A valine on a strand of the phosphatase NudJ, from Pseudomonadota, stands out at this site: the starting design, an 80-residue minibinder, gathers side chains from its third and fourth helices around it. The rest of the site mixes hydrophobic patches with charged helices and loops. Every structure and binding effect described here is computed, and nothing has been measured.

Target sequence: MTWKPNVTVAAVIEQDDKYLLVEEIPRGTAIKLNQPAGHLEPGESIIQACSREVLEETGHSFLPEVLTGIYHWTCASNGTTYLRFTFSGQVVSFDPDRKLDTGIVRAAWFSIDEIRAKQAMHRTPLVMQCIEDYHAGKRYPLDILQYYD

Starting binder sequence: SRERRRRLAREFRRLDPEELLEVAKRRMREAEGGSEFGEIFEIAAAVVLDQERRNREKAEAYRKIKEALVEIAREYQRSQ

Predicted starting complex, target first:
Amino acid sequence: MTWKPNVTVAAVIEQDDKYLLVEEIPRGTAIKLNQPAGHLEPGESIIQACSREVLEETGHSFLPEVLTGIYHWTCASNGTTYLRFTFSGQVVSFDPDRKLDTGIVRAAWFSIDEIRAKQAMHRTPLVMQCIEDYHAGKRYPLDILQYYD
Amino acid sequence: SRERRRRLAREFRRLDPEELLEVAKRRMREAEGGSEFGEIFEIAAAVVLDQERRNREKAEAYRKIKEALVEIAREYQRSQ
């Protein structure tokens, strides 16, 4: 059996000092707060994965514009290693009738104060770290990401 | 479906910039609801972003298509 990290994508999406987050139930009965996020799948670029996950989890059509961070993180509870590519950009339309992915309770806009007040709900420490890096102005051009199919 | 998504991405990758915009516009206008519209948009936008970086001589054309796709999506949102 060969060890491999889990490659994931996420989006930090800010409008009018609010952030688009999802409330999800990943493995238990407790609702957790996270960015729209998910695994890179076969046959898509990292950018495609990000747009797809935002649509599937929030119903928003999302245009990635910048990379805000790459986070190498190991989950203490199960030892799983994640390599998470986080983007920011703009949402351009919204389908309120879209059935969201299994496990997503809802997507909503939260102020940074609301997010801090809900720290006990955060899926991982990266939820806040990604927002803090975005708020600090971390922006990297997408041209570092190349896709060869 | 995943196969449909892969087929559409391959279709868009084969098109030059002007063709890509025209085909994407037609498919978005013909979409049977917001879910199909959003799917076409995200596939087209992602292809445009990937091609812009790979094709330096056509990068400006791809940037203009990105802007056009965004405007189409915003007009669609306003009509909902």

Each variant is made from, and compared with, the parent sequence, meaning the best design up to that point. Mutations are always in the binder.

What does Glu39Tyr/Glu42Tyr/Val70Leu do? In helix 3, Glu39 grazes target Leu55 and Glu42 rests on target Ser51 and Arg52. In helix 4, Val70 meets that prominent valine, target Val92.

Prediction: The variant scores far below the parent sequence and has no reliable binding pose. Three larger side chains may overcrowd the interface, though their effects cannot be separated.

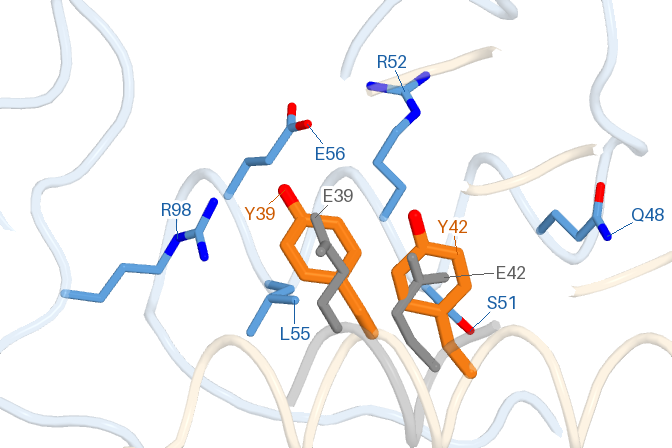
Glu42Tyr and Glu39Tyr near target Ser51, Arg52 and Leu55, with old side chains gray, new ones orange and target residues blue. In every panel, a dashed line is a polar contact in that particular model; the description keeps to bonds found in a majority of the models.

How does Asp50His/Arg53Glu/Ala73Leu fare? In helix 3, Asp50 hydrogen-bonds to target Ser45, and Arg53 to the backbone of target Leu142 and Leu145 while touching target Asp143. Ala73, in helix 4, lies against target Val92.

Prediction: It is computed to be strongly unfavorable, and its placement is uncertain. Repulsion between Glu53 and target Asp143 is plausible, as are lost hydrogen bonds and crowding by Leu73.

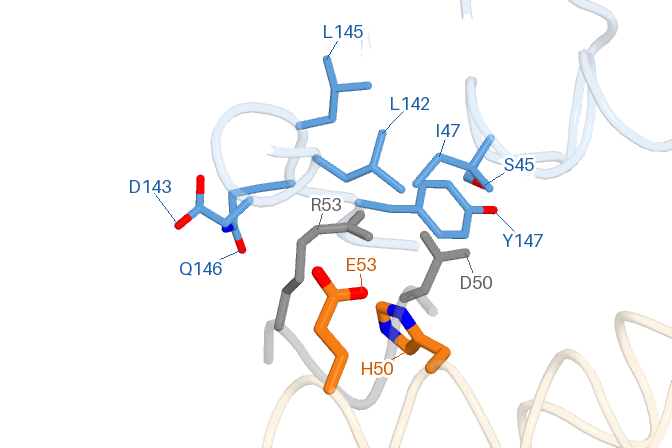
Arg53Glu and Asp50His, overlaid on the parent's pose, near target Ser45, Leu142 and Asp143.

What about Glu42Pro alone, replacing the glutamate that lies on target Ser51 and Arg52?

Prediction: It comes out ahead and becomes the parent sequence. Pro42 only brushes target Ser51 and Ser61, and binder Arg74 loses contact with target Val92, so added packing does not explain the gain. Perhaps removing a partly buried charge outweighs proline's usual cost in a helix.

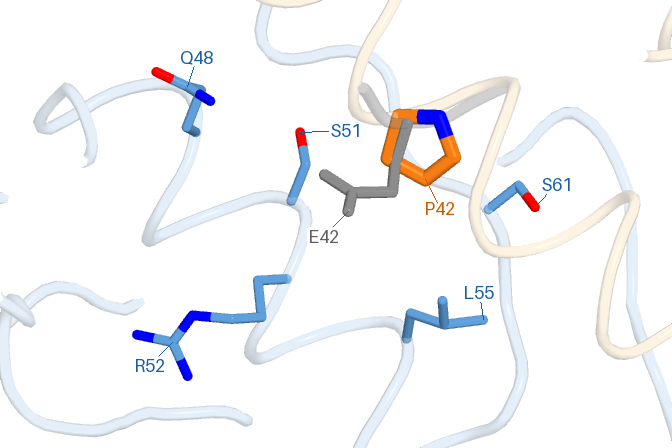
Glu42Pro beside target Ser51, Arg52 and Ser61.

Does Ser35Asp/Ala46Leu help or hurt? Both sit in helix 3, where the backbone of Ser35 hydrogen-bonds to target Asp95 and Ala46 touches target Ile47 and Gln48.

Prediction: The pair is expected to hurt, and no dependable pose emerges. Asp35 may repel target Asp95, or leucine may be too large for the space alanine occupies.

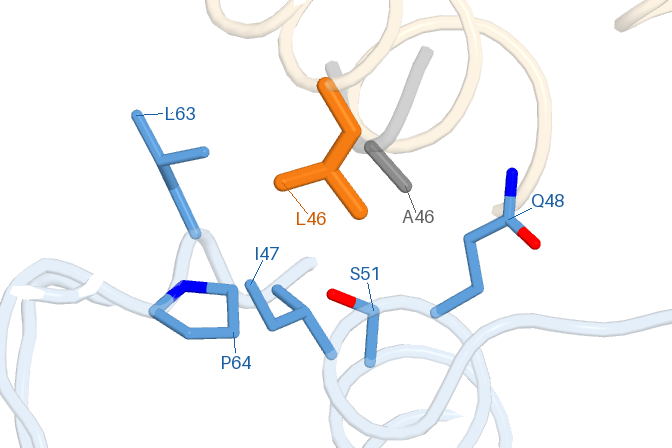
Ala46Leu beside target Ile47, Gln48 and Ser51.

What follows from Ala73Phe, at the helix 4 alanine that touches target Val92?

Prediction: This variant falls far behind, with no settled position on the target. The mutation acts alone, which suggests that helix 4 runs too close to the target's strand to admit an aromatic ring here.

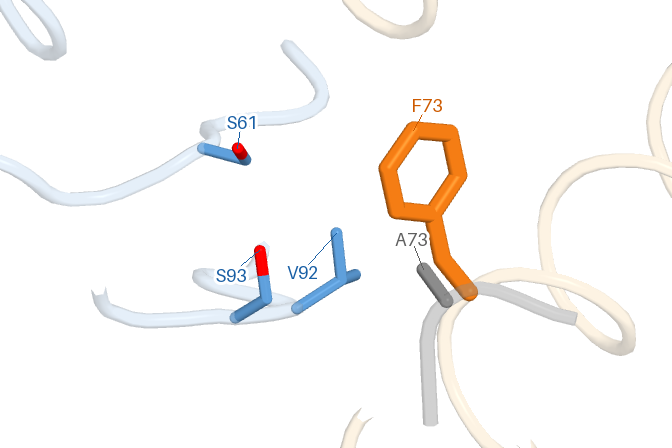
Ala73Phe with target Ser61, Val92 and Ser93.

How does Lys66Met compare, given that this helix 4 lysine leans on target Leu63?

Prediction: It scores below the parent sequence. Met66 touches the same leucine, so the contacts offer no explanation. Lysine may already supply enough hydrocarbon for packing while its charged tip suits the surrounding water.

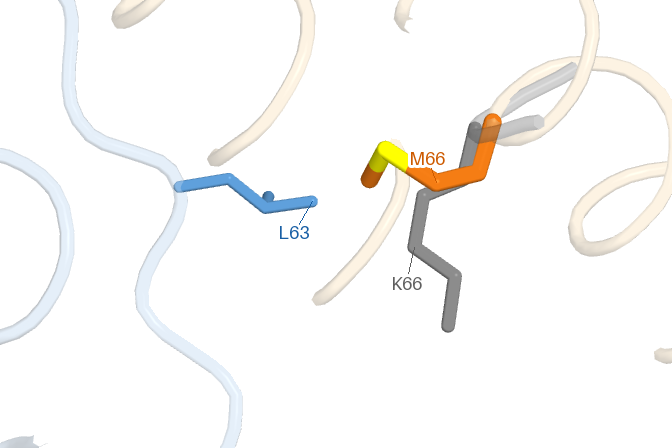
Lys66Met next to target Leu63.

What is the effect of Gln77Pro? Near the end of helix 4, Gln77 contacts target Ser93 and hydrogen-bonds to the backbone of target Phe94.

Prediction: The mutation is computed to be unfavorable. Pro77 makes no lasting contact, binder Ser35 loses its bond to target Asp95, and binder Leu49 leaves target Ile47. Proline cannot replace the side-chain hydrogen bond and may also distort the helix.

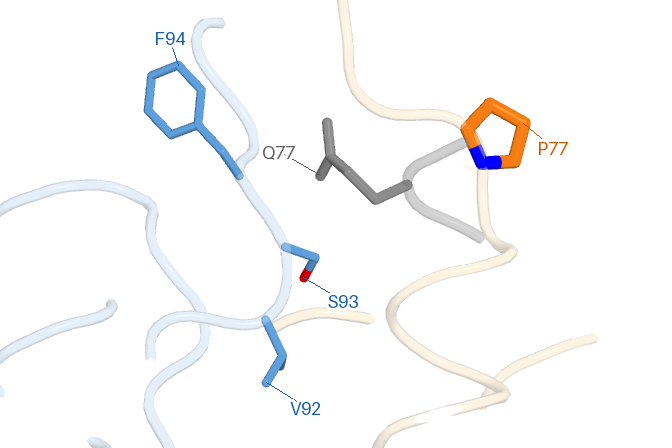
Gln77Pro alongside target Val92, Ser93 and Phe94.

Where does Ser35Arg/Pro42Val land? Ser35 bonds through its backbone to target Asp95, while Pro42 skims target Ser51 and Ser61.

Prediction: It comes out far ahead, and both mutations are carried forward. Val42 nestles against target Ser51, Leu55 and Ser61. Arg35 keeps the backbone bond and lies along target Arg98 despite their like charges. A compact hydrophobic side chain probably fills the space at 42 better than proline or glutamate, although either mutation could contribute.

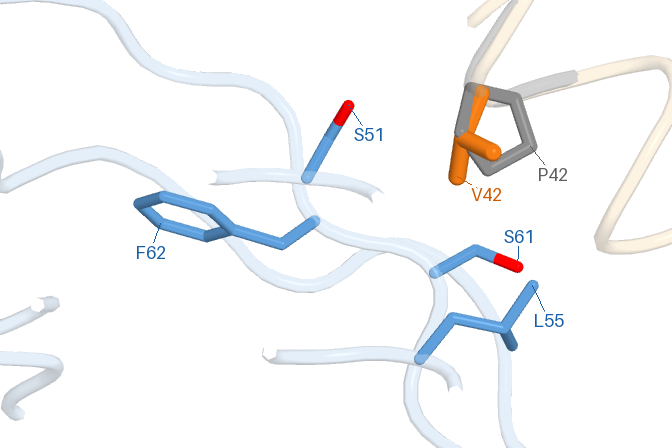
Pro42Val among target Ser51, Leu55 and Ser61.

What happens with Gly38Ala/Ala45Met/Ala46Ser, all in helix 3? Gly38 lightly touches target Leu55 and Ser61, Ala45 grazes target Leu63, and Ala46 rests on target Gln48.

Prediction: The variant scores about level with the parent sequence and is not kept. Ala38 now presses on target Leu55 and Met45 on target Leu63, while Ser46 retains target Gln48. However, binder Lys66 loses target Leu63 and binder Ala73 loses target Val92, so gains and losses may cancel.

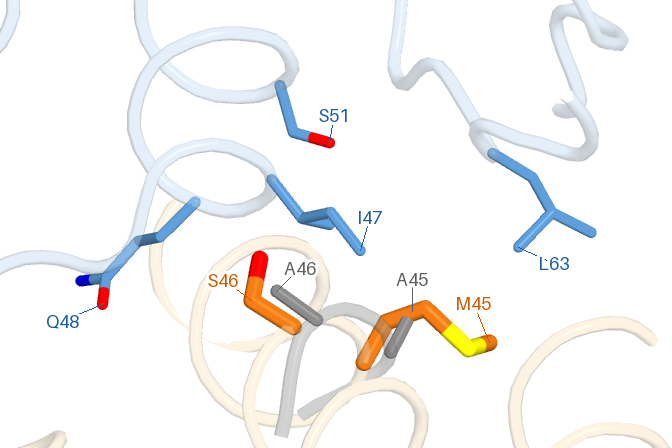
Ala46Ser and Ala45Met near target Ile47, Gln48 and Leu63.

How does Gly34Lys/Ala46Ser/Glu67Asp perform? Gly34, in helix 3, just reaches target Asp95, Ala46 meets target Gln48, and Glu67, in helix 4, has no consistent target partner.

Prediction: It is expected to hurt greatly. The binder cannot be placed with confidence, leaving no contacts to show which mutation is responsible.

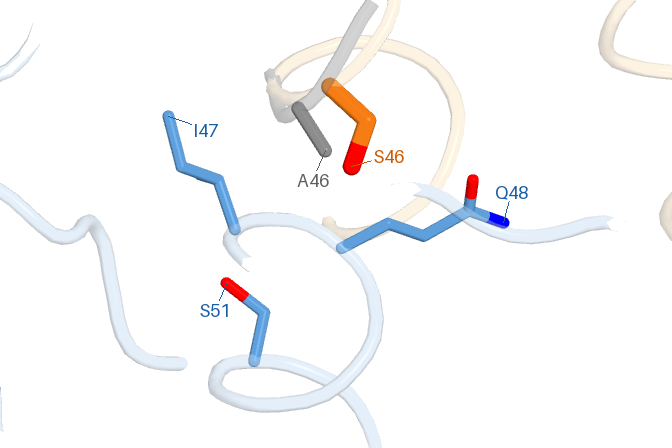
Ala46Ser with target Ile47, Gln48 and Ser51.

And Gly34Lys/Ala46Ser, which changes the same neighbors of target Asp95 and Gln48 but leaves binder Glu67 alone?

Prediction: It too scores far below the parent sequence and lacks a trustworthy pose, so the drop does not require Glu67Asp. Ala46Ser is tolerated in another combination, making Gly34Lys the likelier cause. Position 34 may need glycine's small size or backbone freedom.

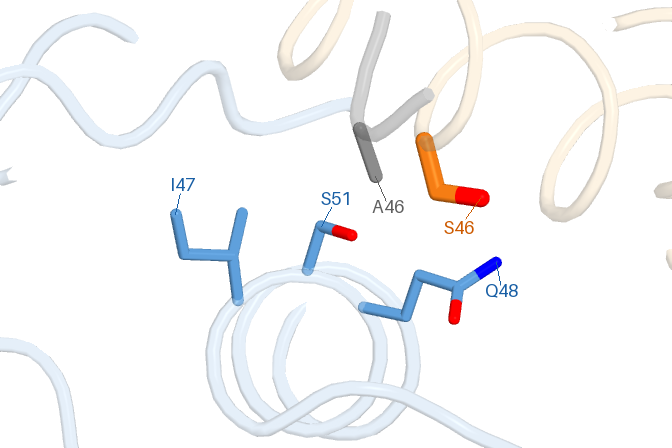
Ala46Ser, overlaid on the parent's pose, near target Ile47, Gln48 and Ser51.

What comes of Arg35Ala/Val42Glu? Arg35 engages target Asp95 and Arg98, and Val42 sits among target Ser51, Leu55 and Ser61.

Prediction: The pair is computed to be highly unfavorable, with no well-defined complex. This fits the idea that a carboxylate at 42 is costly to shield from water, though losing the packing of Arg35 may also matter.

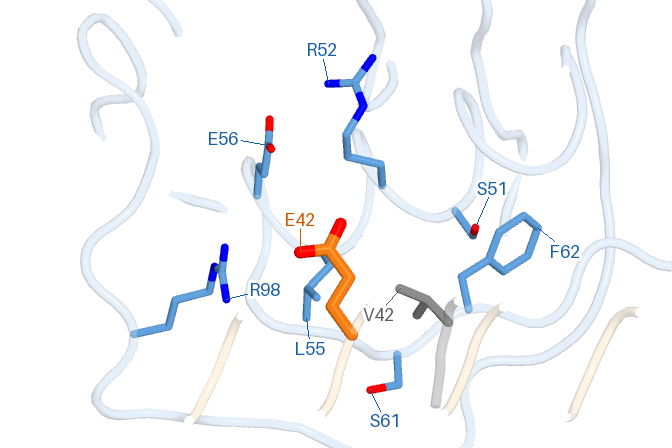
Val42Glu, overlaid on the parent's pose, near target Ser51, Leu55 and Ser61.

How does Gly38Ala/Glu39Asp/Gln77Asp rank? Gly38 skims target Leu55 and Ser61, Glu39 forms a salt bridge with target Arg98, and Gln77 contacts target Ser93 and the backbone of target Phe94.

Prediction: It scores above the parent sequence and replaces it. Ala38 settles on target Leu55, and both aspartates preserve their predecessors' contacts. In helix 1, Arg5 gains a salt bridge to target Glu56 and Arg13 reaches target Tyr147, while binder Ala73 leaves target Val92. An added methyl group and shorter polar side chains may give a closer fit, but no single mutation can be credited.

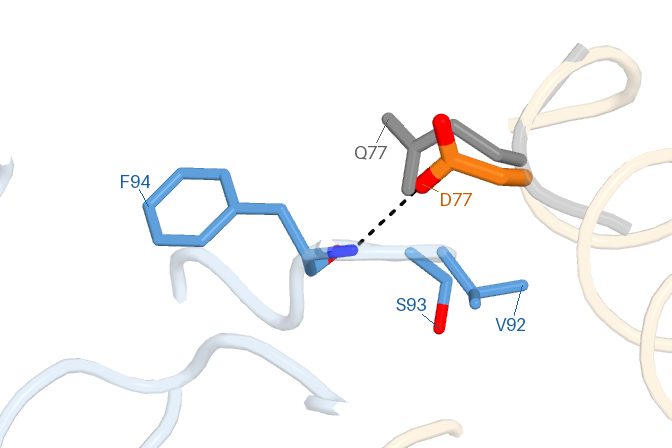
Gln77Asp alongside target Val92, Ser93 and Phe94.

What does Arg53Leu change? Arg53 lies over target Leu142 and Asp143 and hydrogen-bonds to the backbone of target Leu142 and Leu145.

Prediction: The mutation is computed to be favorable and joins the parent sequence. Leu53 gives up those bonds but keeps the packing, and its backbone bonds to target Gln146. Binder Leu49 trades target Leu63 for target Leu142, and binder Asp50 gains a bond to target Gln48. Hydrophobic cover for target Leu142 seems worth more than arginine's hydrogen bonds.

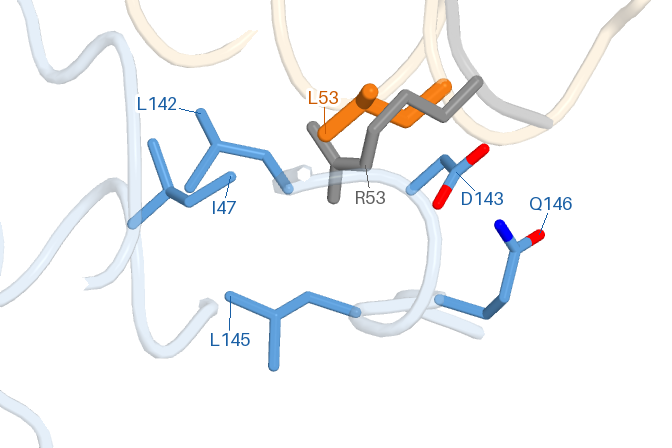
Arg53Leu near target Leu142, Asp143 and Gln146.

What is expected of Arg5His/Arg13Val/Asp39Tyr? Arg5 pairs with target Glu41 and Glu44 and touches target Arg52, Arg13 pairs with target Asp149 and touches target Tyr147, and Asp39 pairs with target Arg98.

Prediction: The variant comes out behind. His5 still meets target Arg52, Val13 hardly reaches target Asp149, and Tyr39 rests on target Leu55. All three positions lose their salt bridges, which the new packing probably cannot offset.

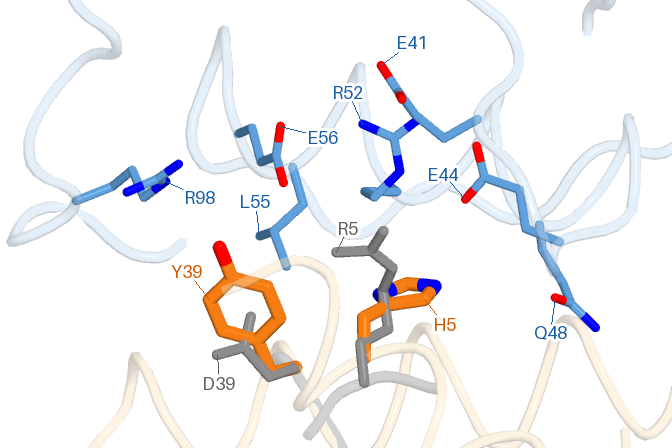
Arg5His and Asp39Tyr with target Glu41, Glu44, Arg52, Leu55 and Arg98.

How does Arg13Asp/Asp39Thr/Leu53Gln fare? Arg13 and Asp39 form salt bridges with target Asp149 and Arg98 respectively, and Leu53 covers target Leu142 and Asp143.

Prediction: It scores far below the parent sequence. Asp13 brings a like charge close to target Asp149, and Thr39 only brushes target Leu55 and Arg98. Gln53 keeps leucine's contacts and adds a bond to the backbone of target Asp143, but binder Leu49 leaves target Leu142. Poorer charge matching is a likely contributor.

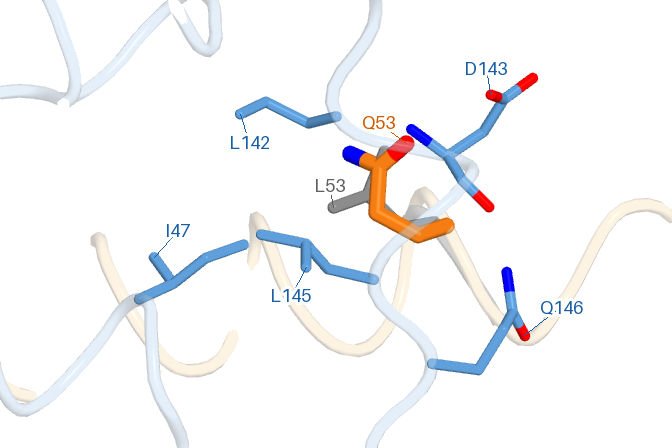
Leu53Gln near target Leu142, Asp143 and Gln146.

What does Arg5Ala do alone, removing a side chain that pairs with target Glu41 and Glu44 and lies against target Arg52?

Prediction: It is computed to be roughly neutral, and the parent sequence stands. Ala5 has no stable contact, but binder Arg2 now touches target Arg52 and pairs with target Glu56. That neighbor may compensate, or these salt bridges may simply be worth little.

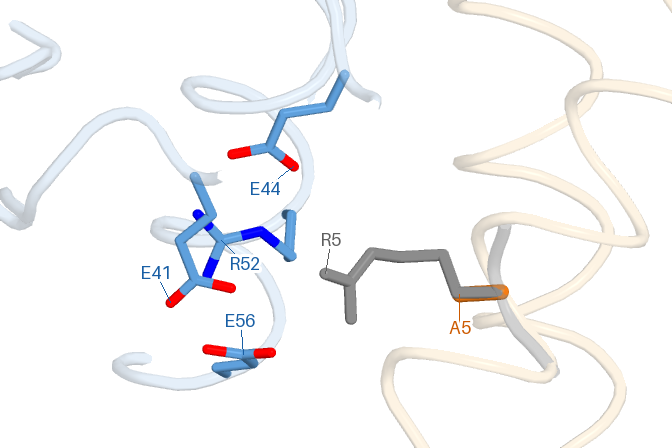
Arg5Ala with target Glu41, Glu44, Arg52 and Glu56.

What about Arg35His, where the arginine lies along target Arg98 and bonds through its backbone to target Asp95?

Prediction: The variant comes out about even and is not adopted. His35 hydrogen-bonds to target Asp95 and touches target Asp97 and Arg98, while binder Arg5 loses its salt bridges. Histidine appears to serve this loop about as well, so a full positive charge seems unnecessary.

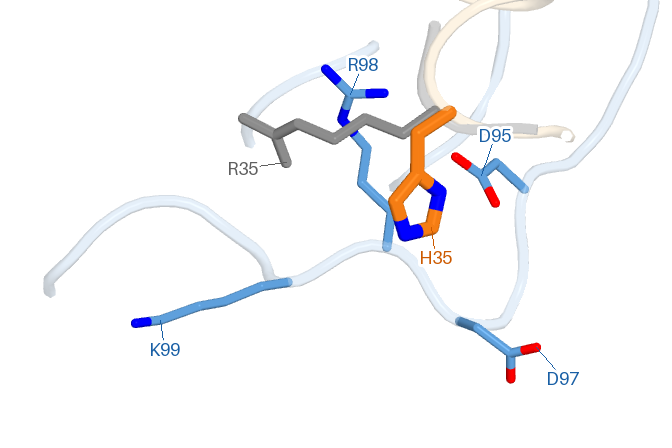
Arg35His beside target Asp95, Asp97 and Arg98.

Does Arg35Tyr/Val70Tyr/Asp77Leu help or hurt? Arg35 meets target Asp95 and Arg98, Val70 rests on target Val92, and Asp77 touches target Ser93 and bonds to the backbone of target Phe94.

Prediction: It is expected to hurt substantially. Tyr35 stays on target Arg98, Tyr70 spans target Leu63 and Val92, and Leu77 stays on target Ser93, but the hydrogen bonds to target Asp95 and Phe94 disappear. Extra bulk is probably a poor substitute for those polar anchors.

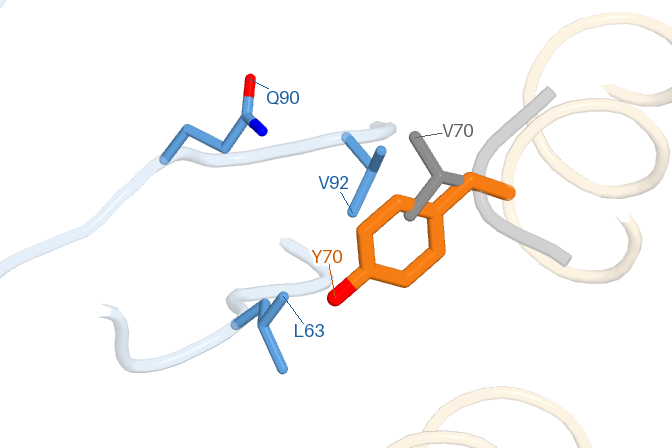
Val70Tyr near target Leu63, Gln90 and Val92.

The best design overall carries Ser35Arg/Gly38Ala/Glu39Asp/Glu42Val/Arg53Leu/Gln77Asp. It comes out far ahead of the starting design in the prediction, and its interface is modelled with confidence.

Final binder sequence: SRERRRRLAREFRRLDPEELLEVAKRRMREAEGGREFADIFVIAAAVVLDQELRNREKAEAYRKIKEALVEIAREYDRSQ

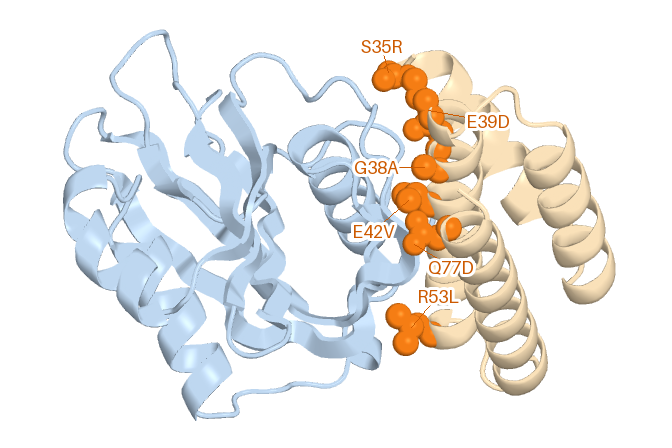
The whole final complex, with the target pale blue, the binder pale orange and side chains that differ from the start as orange spheres.

The predictions favor a binder whose helix 3 presents a closely fitting hydrophobic face: Ala38 and Val42 toward target Leu55, Phe41 toward target Ser61 and Val92, and Leu49 and Leu53 toward target Leu142. The clearest evidence, from single mutations, supports removing glutamate at 42 and placing leucine at 53. On helix 4, they favor lysine over methionine at 66 and a small residue at 73, with Val70 retained against target Val92.

Around this core, the favored designs keep polar anchors: arginine or histidine at 35 for the loop around target Asp95, an acid at 39 for target Arg98, Asp50 for target Ser45 and Gln48, aspartate or glutamine at 77 for the backbone of target Phe94, and Arg13 for target Asp149. Several of these preferences rest on combined mutations, and binder Arg5 appears dispensable despite its salt bridges. The predictions argue against phenylalanine at 73 and proline at 77 and, less directly, against lysine at 34, bulky side chains at 42 or 46, and acids facing target Asp95, Asp143 or Asp149.